Q: The target is a cyanovirin-N domain-containing protein from the fungus Candolleomyces, possibly just one domain of it. The binder is an antibody Fv, numbered sequentially along each chain. How does the starting design sit?
Target: MSFAKSSTDISIDASTTDLSANCRTMGGGSRRSVIRLNEYVGNNHGRFVVGGKDFGASATNIHLIQDTNNHTTYLVANLRDRFGSVRPTLLDLNSIIANKDGRLAYVGSLHTDCYPAGLIDDSFSFVRLLIHGCLGM
Starting VH and VL: VH: EVKLLESGPGLVQPSQTLSLTCTVSGFSLTDYIVSWVRQPPGKGLEWIAAISPRGRTRYNSALKSRLSINRDTSKSQVFLKMNSLQTEDTAIYFCTRSDIDKTLDYWGPGTMVTVSS VL: DIQMTQSPPSLSASLGDKVTITCQASQDILIILAWYQQKPGKAPRQLIRYASILELGTPSRFSGSGSGRDFSFSISNVASEDIASYYCLQYYDGWTFGAGTKLEIK

Predicted structure:
């Protein structure tokens, strides 16, 4: 389910956005797997968009933060907004990537034509689902 | 350029009501959360109130019964009221903006409020 | 409200030292923690977001770590311009500052 809990040697290639990991199989073995995050993640006004594409075209300093206490891996980058300002932000990869029998698989939304411009976050709390942009269409 | 500027009475008496204004520029109040944060002399920072892009409010639980935050979006102003002032309410009061990740990224210079008999 | 316990309340360091400040949250806040620097007479300046991510313009001698409830902030190679008070801020649910740590040089 969570790929970070069942995978080791997790890395990202900043130039391709390829996420790589040694993923545990159901048989107890391990398999190296790669998934290209540009196929599933975009940038909307300096925020990662799950189900978007090509975030890497407007990102710098692409890397991972691995939180071993919570078995969570975060994608981190400096994202440019529509006004040209750049700031660091992150995306919880455990919410959108799974290990399916030794293979990394995208399990987030596939509504790639659904990028609500101007989404206004009116909450006073951290909300992972607001990064999808398409929930509630 | 993002700016925030606080204004207030400076000196007030105990039991009176504090009224503070934060005037913002370079962004719309309908796009960003604005917060008030205070700091008693020589002491730490204390977050006290926020107002959201759609006008929802949140207060520090310890102060909630005495606080009211409001705004006028057409004038780019946020207002803070605090009732029943005590000397312990003496502090510098800052207004500050949350960015999209909700960190407090831009701050005003603060305004000193002294509560004294 | 989430409580933040910051320690120590003050530190004295020599130039070039490494210093460490800690914060503990009253509940799990994942990595939703920031660190601020405040020089006397000034508004706070944000240094770190998400526990370990440096803001643009934050010198690399500053670092942060931790997750869940326990967080650390460190300054390596302390310089005279680092004289300030430092605060953690949880922004997981509302906003709560730690009590602060005053850093003095010498």
């Amino acid at each position: 389910m969570s790929f970070a809990k069942s995978s080791t040697d997790i890395s990202i290639d900043a130039s391709t956005t390829d996420l790589s990991a040694n993923c545990r199989t159901m048989g107890g073995g391990s398999r190296r797997s790669v998934i290209r995050l540009n196929e599933y993640v975009g940038n909307n006004h300096g925020r990662f968009v799950v189900g978007g594409k090509d975030f890497g075209a407007s990102a710098t300093n692409i890397h991972l933060i691995q939180d071993t206490n919570n078995h969570t891996t975060y994608l981190v980058a400096n994202l440019r907004d529509r006004f040209g300002s750049v700031r660091p932000t992150l995306l919880d990869l455990n919410s959108i990537i799974a290990n399916k029998d030794g293979r990394l698989a995208y399990v987030g939304s596939l509504h790639t034509d659904c990028y609500p411009a101007g989404l206004i976050d009116d909450s006073f709390s951290f909300v992972r689902l607001l990064i999808h942009g398409c929930l509630g269409m | 350029e993002v700016k925030l500027l606080e204004s207030g009475p400076g000196l007030v008496q105990p039991s009176q009501t504090l009224s503070l204004t934060c005037t913002v520029s370079g962004f719309s109040l309908t796009d960003y959360i604005v917060s008030w944060v205070r700091q008693p002399p020589g002491k730490g920072l204390e977050w006290i109130a926020a107002i959201s892009p759609r006008g929802r409010t949140r207060y520090n639980s310890a102060l909630k019964s005495r606080l009211s935050i409001n705004r006028d979006t057409s004038k780019s102003q946020v207002f803070l009221k605090m009732n029943s002032l005590q000397t312990e309410d003496t502090a510098i009061y800052f207004c500050t903006r949350s960015d999209i990740d909700k960190t407090l990224d831009y701050w005003g210079p603060g305004t000193m409020v002294t509560v004294s008999s | 409200d989430i409580q933040m316990t910051q320690s120590p309340p003050s530190l004295s360091a020599s130039l070039g030292d490494k210093v460490t400040i800690t914060c503990q949250a009253s509940q799990d806040i994942l990595i939703i923690l920031a660190w601020y620097q405040q020089k006397p007479g000034k508004a706070p300046r944000q240094l770190i977001r998400y526990a370990s991510i440096l803001e643009l313009g934050t010198p690399s001698r500053f670092s942060g770590s931790g997750s869940g409830r326990d967080f650390s902030f460190s300054i390596s190679n302390v310089a005279s311009e680092d004289i300030a008070s430092y605060y953690c801020l949880q922004y997981y649910d509302g906003w709560t500052f730690g009590a602060g740590t005053k850093l003095e040089i010498k």

A: In the model, both chains meet the target. VH gathers around the target's Phe124 and Asp122: Ile33 and Ala50 lie against the phenylalanine, while Ser52, Arg54 and Arg56 hydrogen-bond to the aspartate. CDR-H3 reaches the target's Arg47, Arg87 and Asp121. VL covers a greasier stretch, with Ile31, Tyr50 and Ile53 near the target's Tyr74, Val76, Pro88 and Leu90. Everything here, poses and binding effects alike, is computed from modelled structures and has not been tested by experiment.

Q: Trial 1 makes the replacement K102R in VH, in CDR-H3. Does it raise, lower or preserve binding to the target?

A: It is predicted to preserve it, so the parent stays as it is. Lys102 forms a salt bridge with the target's Asp121 and hydrogen-bonds around Ser123 and Ser125. Arg102 only grazes Ser123, Phe124 and Leu130. Elsewhere, VH Asp99 gains a salt bridge with the target's Arg87, which may offset the loss.

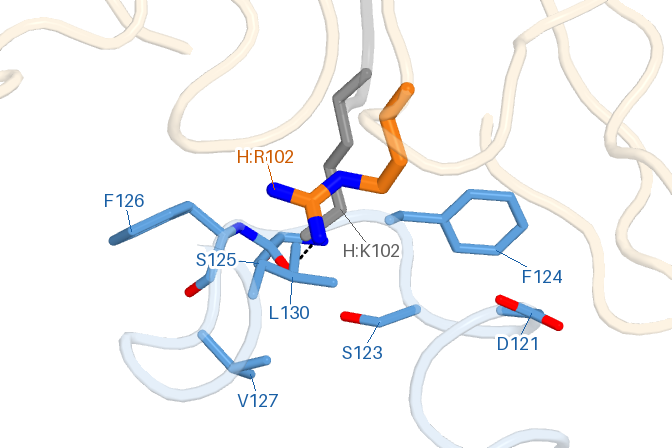
K102R in VH, with the old side chain gray, the new one orange and target residues, including Asp121 and Ser123, blue. These views use one predicted model apiece and draw its polar contacts as dashes; the discussion ignores those that don't recur across predictions.

Q: Trial 2 makes the replacement I100G in VH, also in CDR-H3. Is this variant a stronger binder than the parent?

A: No, weaker, by prediction; the parent stands. Ile100 lies against the target's Arg47 and Arg87, and its backbone hydrogen-bonds to Arg47. Gly100 keeps only slight contact with Arg47 and Leu129. Glycine has no side chain to fill the space, which probably accounts for the loss.

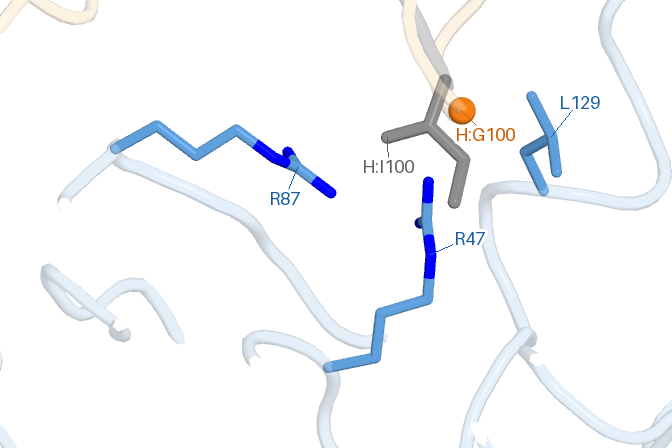
I100G in VH, with the target's Arg47, Arg87 and Leu129.

Q: Trial 3 makes the replacement D101R in VH, next along CDR-H3. Is the variant likely to gain or lose affinity for the target?

A: Likely to lose affinity, and by a large predicted margin, so the parent is kept. Asp101 forms a salt bridge with the target's Arg87 and hydrogen-bonds to Thr89. With Arg101 the model finds no placement it can trust. The likely reason is charge: arginine would set positive against positive at Arg87.

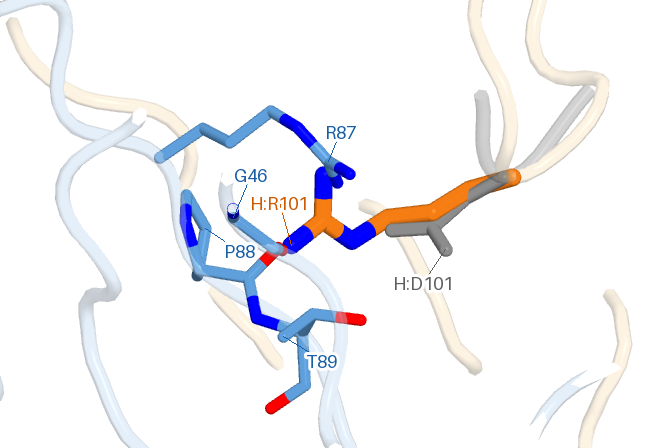
D101R in VH, laid onto the earlier design's pose, with the target's Arg87 and Thr89.

Q: Trial 4 makes the replacement I33F in VH, in CDR-H1. What happens to binding?

A: Binding is predicted to stay put, and the parent with it. Ile33 rests against the target's Phe124; Phe33 touches Asp122 and Ser123 as well. In exchange, VH Ala50 loses its contact with Phe124, and Lys102 loses a hydrogen bond to Ser123. The gains and losses perhaps cancel.

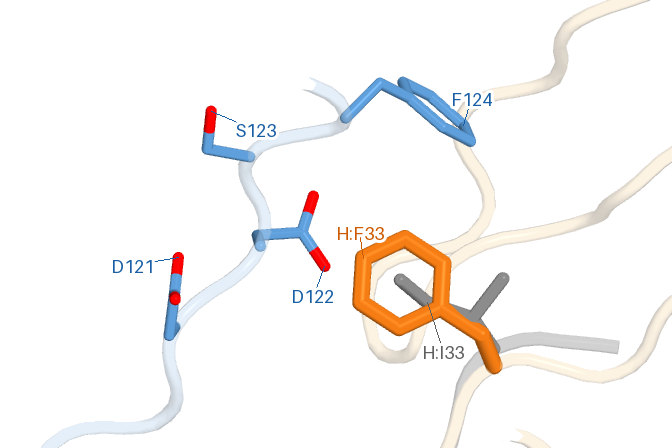
I33F in VH, with the target's Asp122, Ser123 and Phe124.

Q: Trial 5 makes the replacement I100E in VH. Is the variant a stronger binder?

A: No, it is predicted to be a weaker binder, and the parent is unchanged. Glu100 keeps the backbone hydrogen bond to the target's Arg47 and adds a salt bridge with Arg87, but the isoleucine's greasy contact with both arginines is gone. As with glycine, losing that bulk seems to cost more than anything gained.

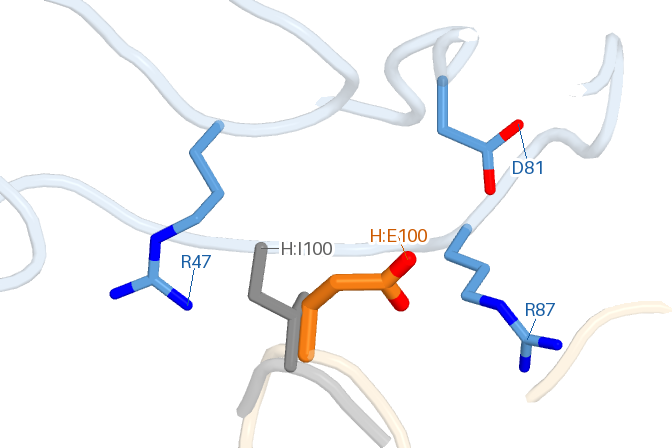
I100E in VH, with the target's Arg47, Asp81 and Arg87.

Q: Trial 6 makes the replacement S52Y in VH, in CDR-H2. What is the expected outcome for complex formation with the target?

A: Complex formation is predicted to be strongly disfavoured; the parent stays. Ser52 is small, hydrogen-bonds to the target's Asp122 and touches Phe124. With Tyr52 the model cannot settle on a reliable pose. Tyrosine's much larger ring may simply not fit there.

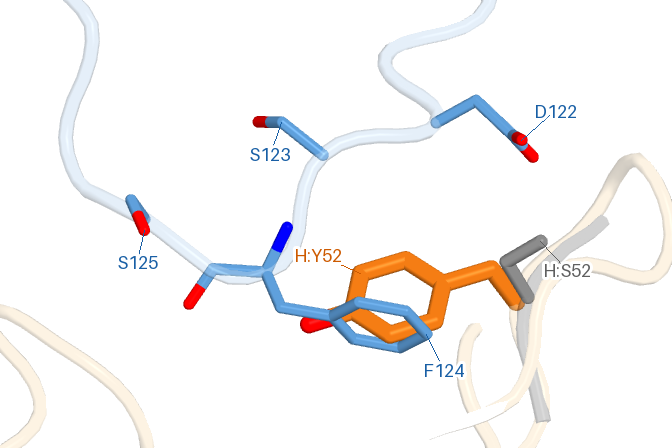
S52Y in VH, laid onto the earlier design's pose, with the target's Asp122 and Phe124.

Q: Trial 7 makes two replacements together, K102R/I53L, the first in VH and the second in CDR-L2 of VL. Do they raise, lower or preserve binding?

A: They are predicted to raise it, and the pair becomes the new parent. Arg102 now hydrogen-bonds to the backbone of the target's Ser125 and lies against Phe126. Leu53 keeps the isoleucine's contacts with Ile65, Val76 and Pro88 and adds Thr89 and Leu90. K102R alone leaves binding about level, but I53L is never tried alone, so the gain can't be assigned to it.

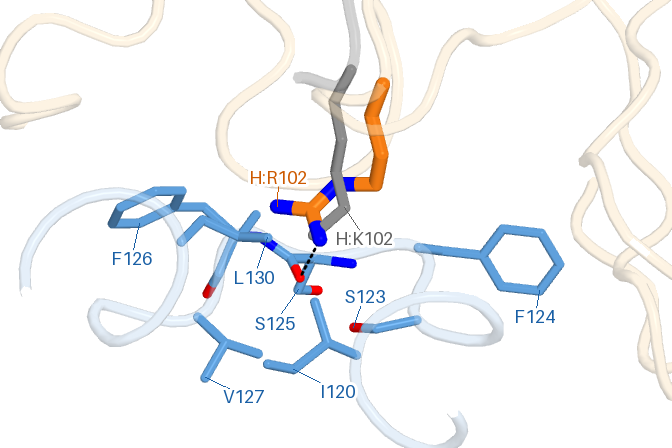
K102R in VH, from the paired variant, with the target's Ser125 and Phe126.

Q: Trial 8 makes the replacement L30K in VL, in CDR-L1. Is this variant a stronger binder than the parent?

A: No, weaker, according to the prediction, and the parent holds. Leu30 sits against the target's Phe126, whereas Lys30 finds no lasting contact. VL Asp93 also loses its hydrogen bond to Ser125. A charged side chain is probably a poor substitute for a greasy one beside phenylalanine.

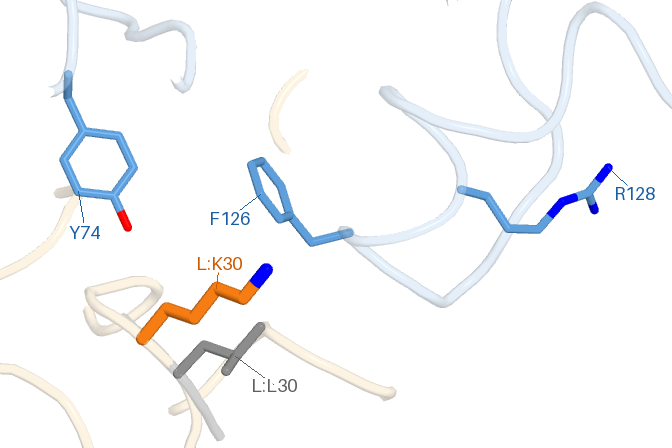
L30K in VL, with the target's Tyr74, Phe126 and Arg128.

Q: Trial 9 makes the replacement R102S in VH. Is the variant likely to gain or lose affinity?

A: Likely to lose affinity, so Arg102 stays in the parent. Ser102 keeps only a faint touch on the target's Phe126, giving up the bond to Ser125. VH Ser52 and Arg54 also lose hydrogen bonds to Asp122, though Asp101 regains one to Thr89. Serine is probably too short to reach what arginine reaches.

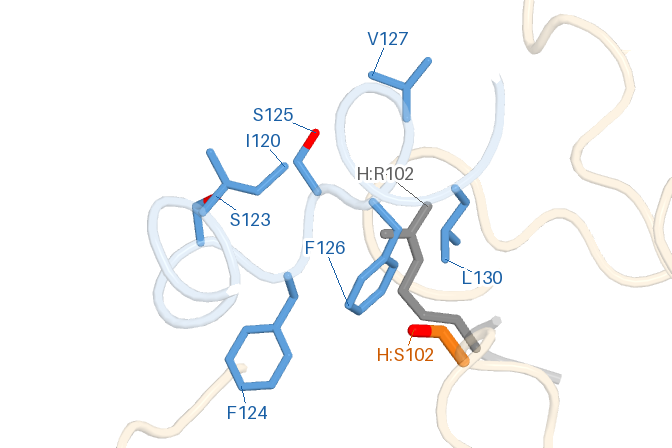
R102S in VH, with the target's Ser125 and Phe126.

Q: Trial 10 makes the replacement D99G in VH, at the start of the CDR-H3 contacts. What happens to binding?

A: Binding is predicted to decrease sharply, and the parent is kept. Asp99 forms a salt bridge with the target's Arg87; Gly99 makes no steady contact. VL Leu53 also loses Thr89 and Leu90. The missing negative charge is the likeliest reason.

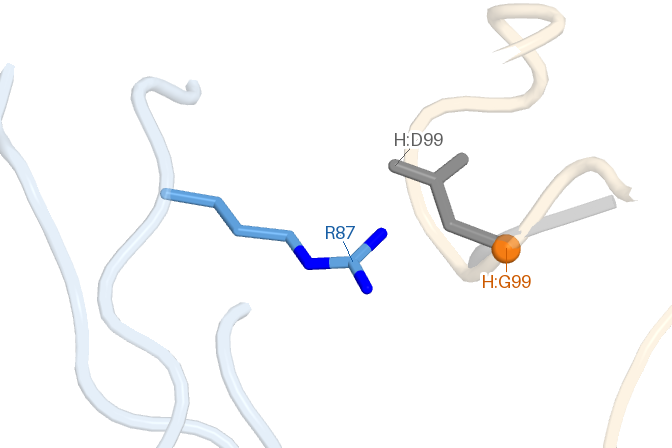
D99G in VH, with the target's Arg87.

Q: Trial 11 makes the replacement Y32L in VH, in CDR-H1. Is the variant a stronger binder?

A: Yes, stronger, by prediction, and it becomes the new parent. Tyr32 and Leu32 both lie against the target's Phe83, so the direct contact hardly changes. The additions are nearby: VH Ile100 now meets Asp81 and Phe83, and Ser52 touches Asp122. The smaller leucine may leave room for them.

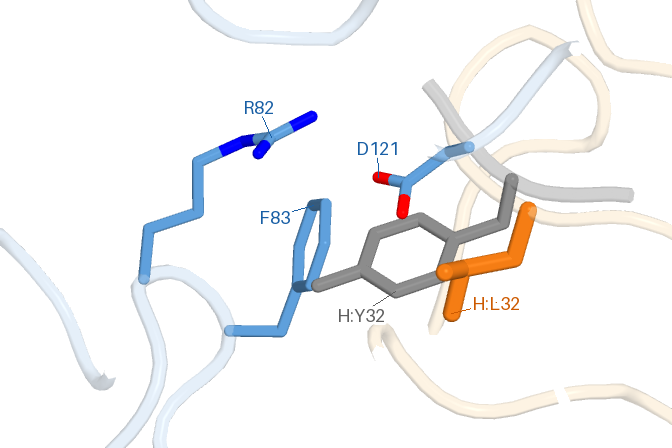
Y32L in VH, with the target's Arg82, Phe83 and Asp121.

Q: Trial 12 makes two replacements, L32H/R49W, the first in VH and the second in the VL framework. What is the expected outcome for complex formation?

A: Complex formation is predicted to be strongly disfavoured, and the parent stands. His32 loses the target's Phe83, as does VH Asp31, and Ile100 loses Arg47. Trp49 still lies against Arg87 and Pro88, and it removes an arginine that sat close to the like-charged Arg87. The contact losses cluster around His32, but the two replacements aren't separated, so neither can be blamed alone.

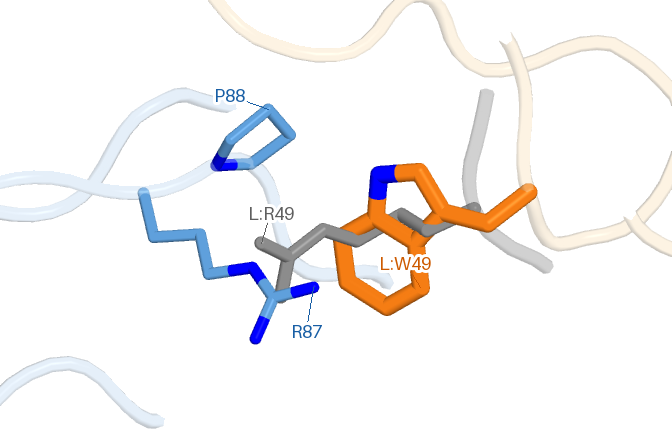
R49W in VL, from the paired variant, with the target's Arg87 and Pro88.

Q: Trial 13 makes the replacement G94M in VL, in CDR-L3. Does it raise, lower or preserve binding?

A: It is predicted to raise it, and Met94 joins the parent. Both residues share the same backbone-to-backbone hydrogen bond with the target's Phe124. VL Ile31 gains Ile131 and Ser67 gains a hydrogen bond to Asp67, while VH Arg56 loses its contact with Phe124. The methionine side chain shows no new contact of its own, so the contacts don't clearly explain the gain.

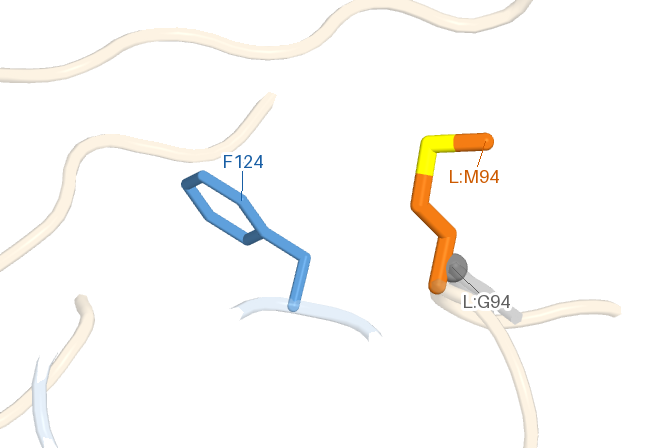
G94M in VL, with the target's Phe124.

Q: Trial 14 makes the replacement L53M in VL. Is this variant a stronger binder than the parent?

A: No, much weaker, the prediction says, so Leu53 stays. Leu53 touches the target's Val76, Pro88, Thr89 and Leu90; Met53 keeps only the first two. Both side chains are greasy and similar in size, so the lost contacts fit the direction of the result but not obviously its scale.

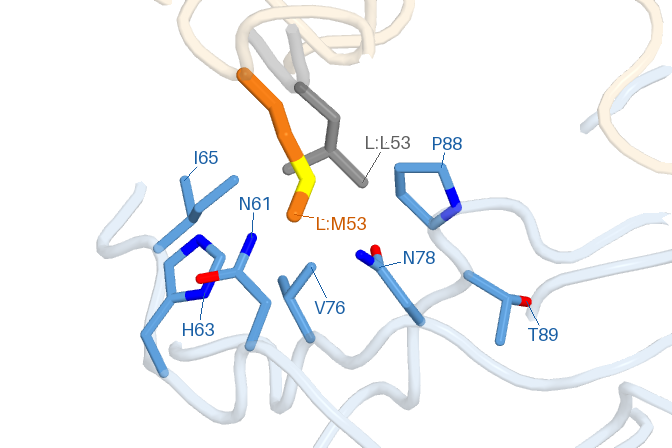
L53M in VL, with the target's Val76, Pro88 and Thr89.

Q: Trial 15 makes the replacement I100W in VH. Is the variant likely to gain or lose affinity?

A: Likely to lose affinity, by a large margin, and the parent is unchanged. Ile100 nestles among the target's Gly46, Arg47, Asp81, Phe83 and Arg87. Trp100 touches only His45 and Arg47, and Asp101 loses its salt bridge with Arg87. Tryptophan is probably too big for this spot.

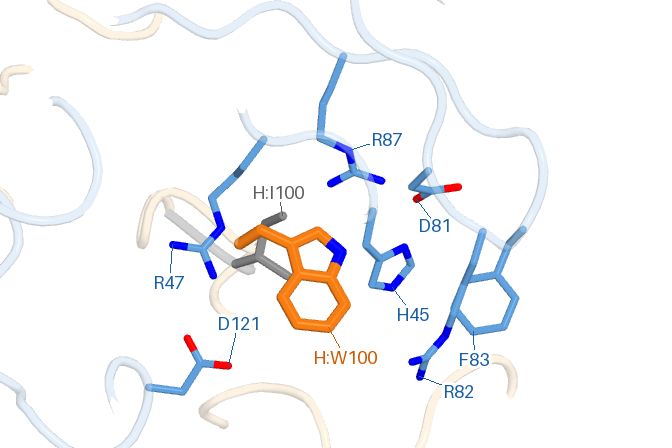
I100W in VH, with the target's Arg47, Asp81, Phe83 and Arg87.

Q: Trial 16 makes the replacement Y50M in VL, in CDR-L2. What happens to binding?

A: Binding is predicted to decrease greatly, so the parent keeps Tyr50. The tyrosine lies against the target's Leu90, Val127 and Ile131; Met50 holds only Leu90. VL Ile31 loses Ile131 too. The broad aromatic ring probably covers this greasy patch better than a slim chain.

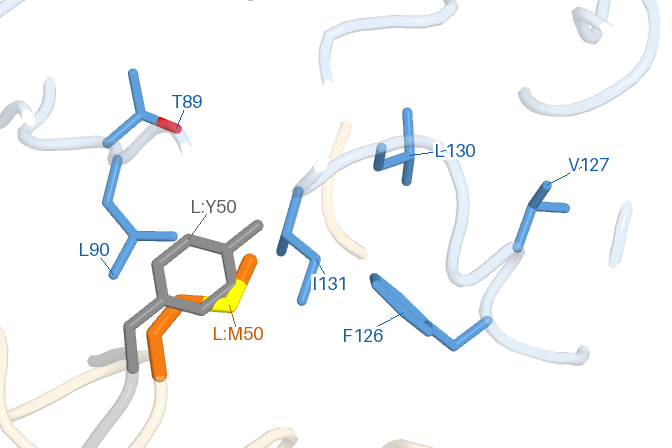
Y50M in VL, with the target's Leu90, Val127 and Ile131.

Q: Which design is the best overall, and how does it differ from the start?

A: It is the parent left standing after trial 16, carrying Y32L and K102R in VH and I53L and G94M in VL. It is predicted to bind far better than the starting design.
Final VH and VL: VH: EVKLLESGPGLVQPSQTLSLTCTVSGFSLTDLIVSWVRQPPGKGLEWIAAISPRGRTRYNSALKSRLSINRDTSKSQVFLKMNSLQTEDTAIYFCTRSDIDRTLDYWGPGTMVTVSS VL: DIQMTQSPPSLSASLGDKVTITCQASQDILIILAWYQQKPGKAPRQLIRYASLLELGTPSRFSGSGSGRDFSFSISNVASEDIASYYCLQYYDMWTFGAGTKLEIK

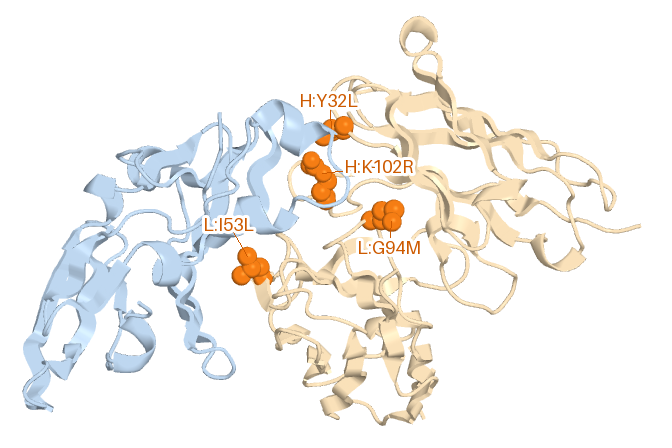
The whole final complex, target pale blue and binder pale orange, with the side chains that differ from the start as orange spheres.

Q: What, then, does this target want from a binder?

A: The predictions favor a negative charge facing the target's Arg87: aspartate at VH 101, where arginine fares far worse, and at VH 99, where glycine does, although the final model no longer lists a contact for Asp99. VH 100 wants a mid-sized greasy side chain; glycine, glutamate and tryptophan all fall short. VH 52 wants something small beside Asp122, not tyrosine. VH 102 favors a long, positively charged side chain: lysine and arginine rank level in the starting design, and serine is worse than arginine later. VH 32 favors leucine over tyrosine, while histidine is doubtful, having been tried only alongside R49W. VH 33 accepts isoleucine or phenylalanine.

On VL, the predictions favor greasy contact: leucine rather than lysine at 30, tyrosine rather than methionine at 50, and leucine rather than methionine at 53, though leucine's edge over isoleucine there is known only in combination with K102R. Methionine at 94 is favored over glycine for reasons the contacts leave open. Above all, avoid placing positive charge at VH 101, oversized rings at VH 52 or 100, and side chains that leave the patch around Leu90, Val127 and Ile131 uncovered.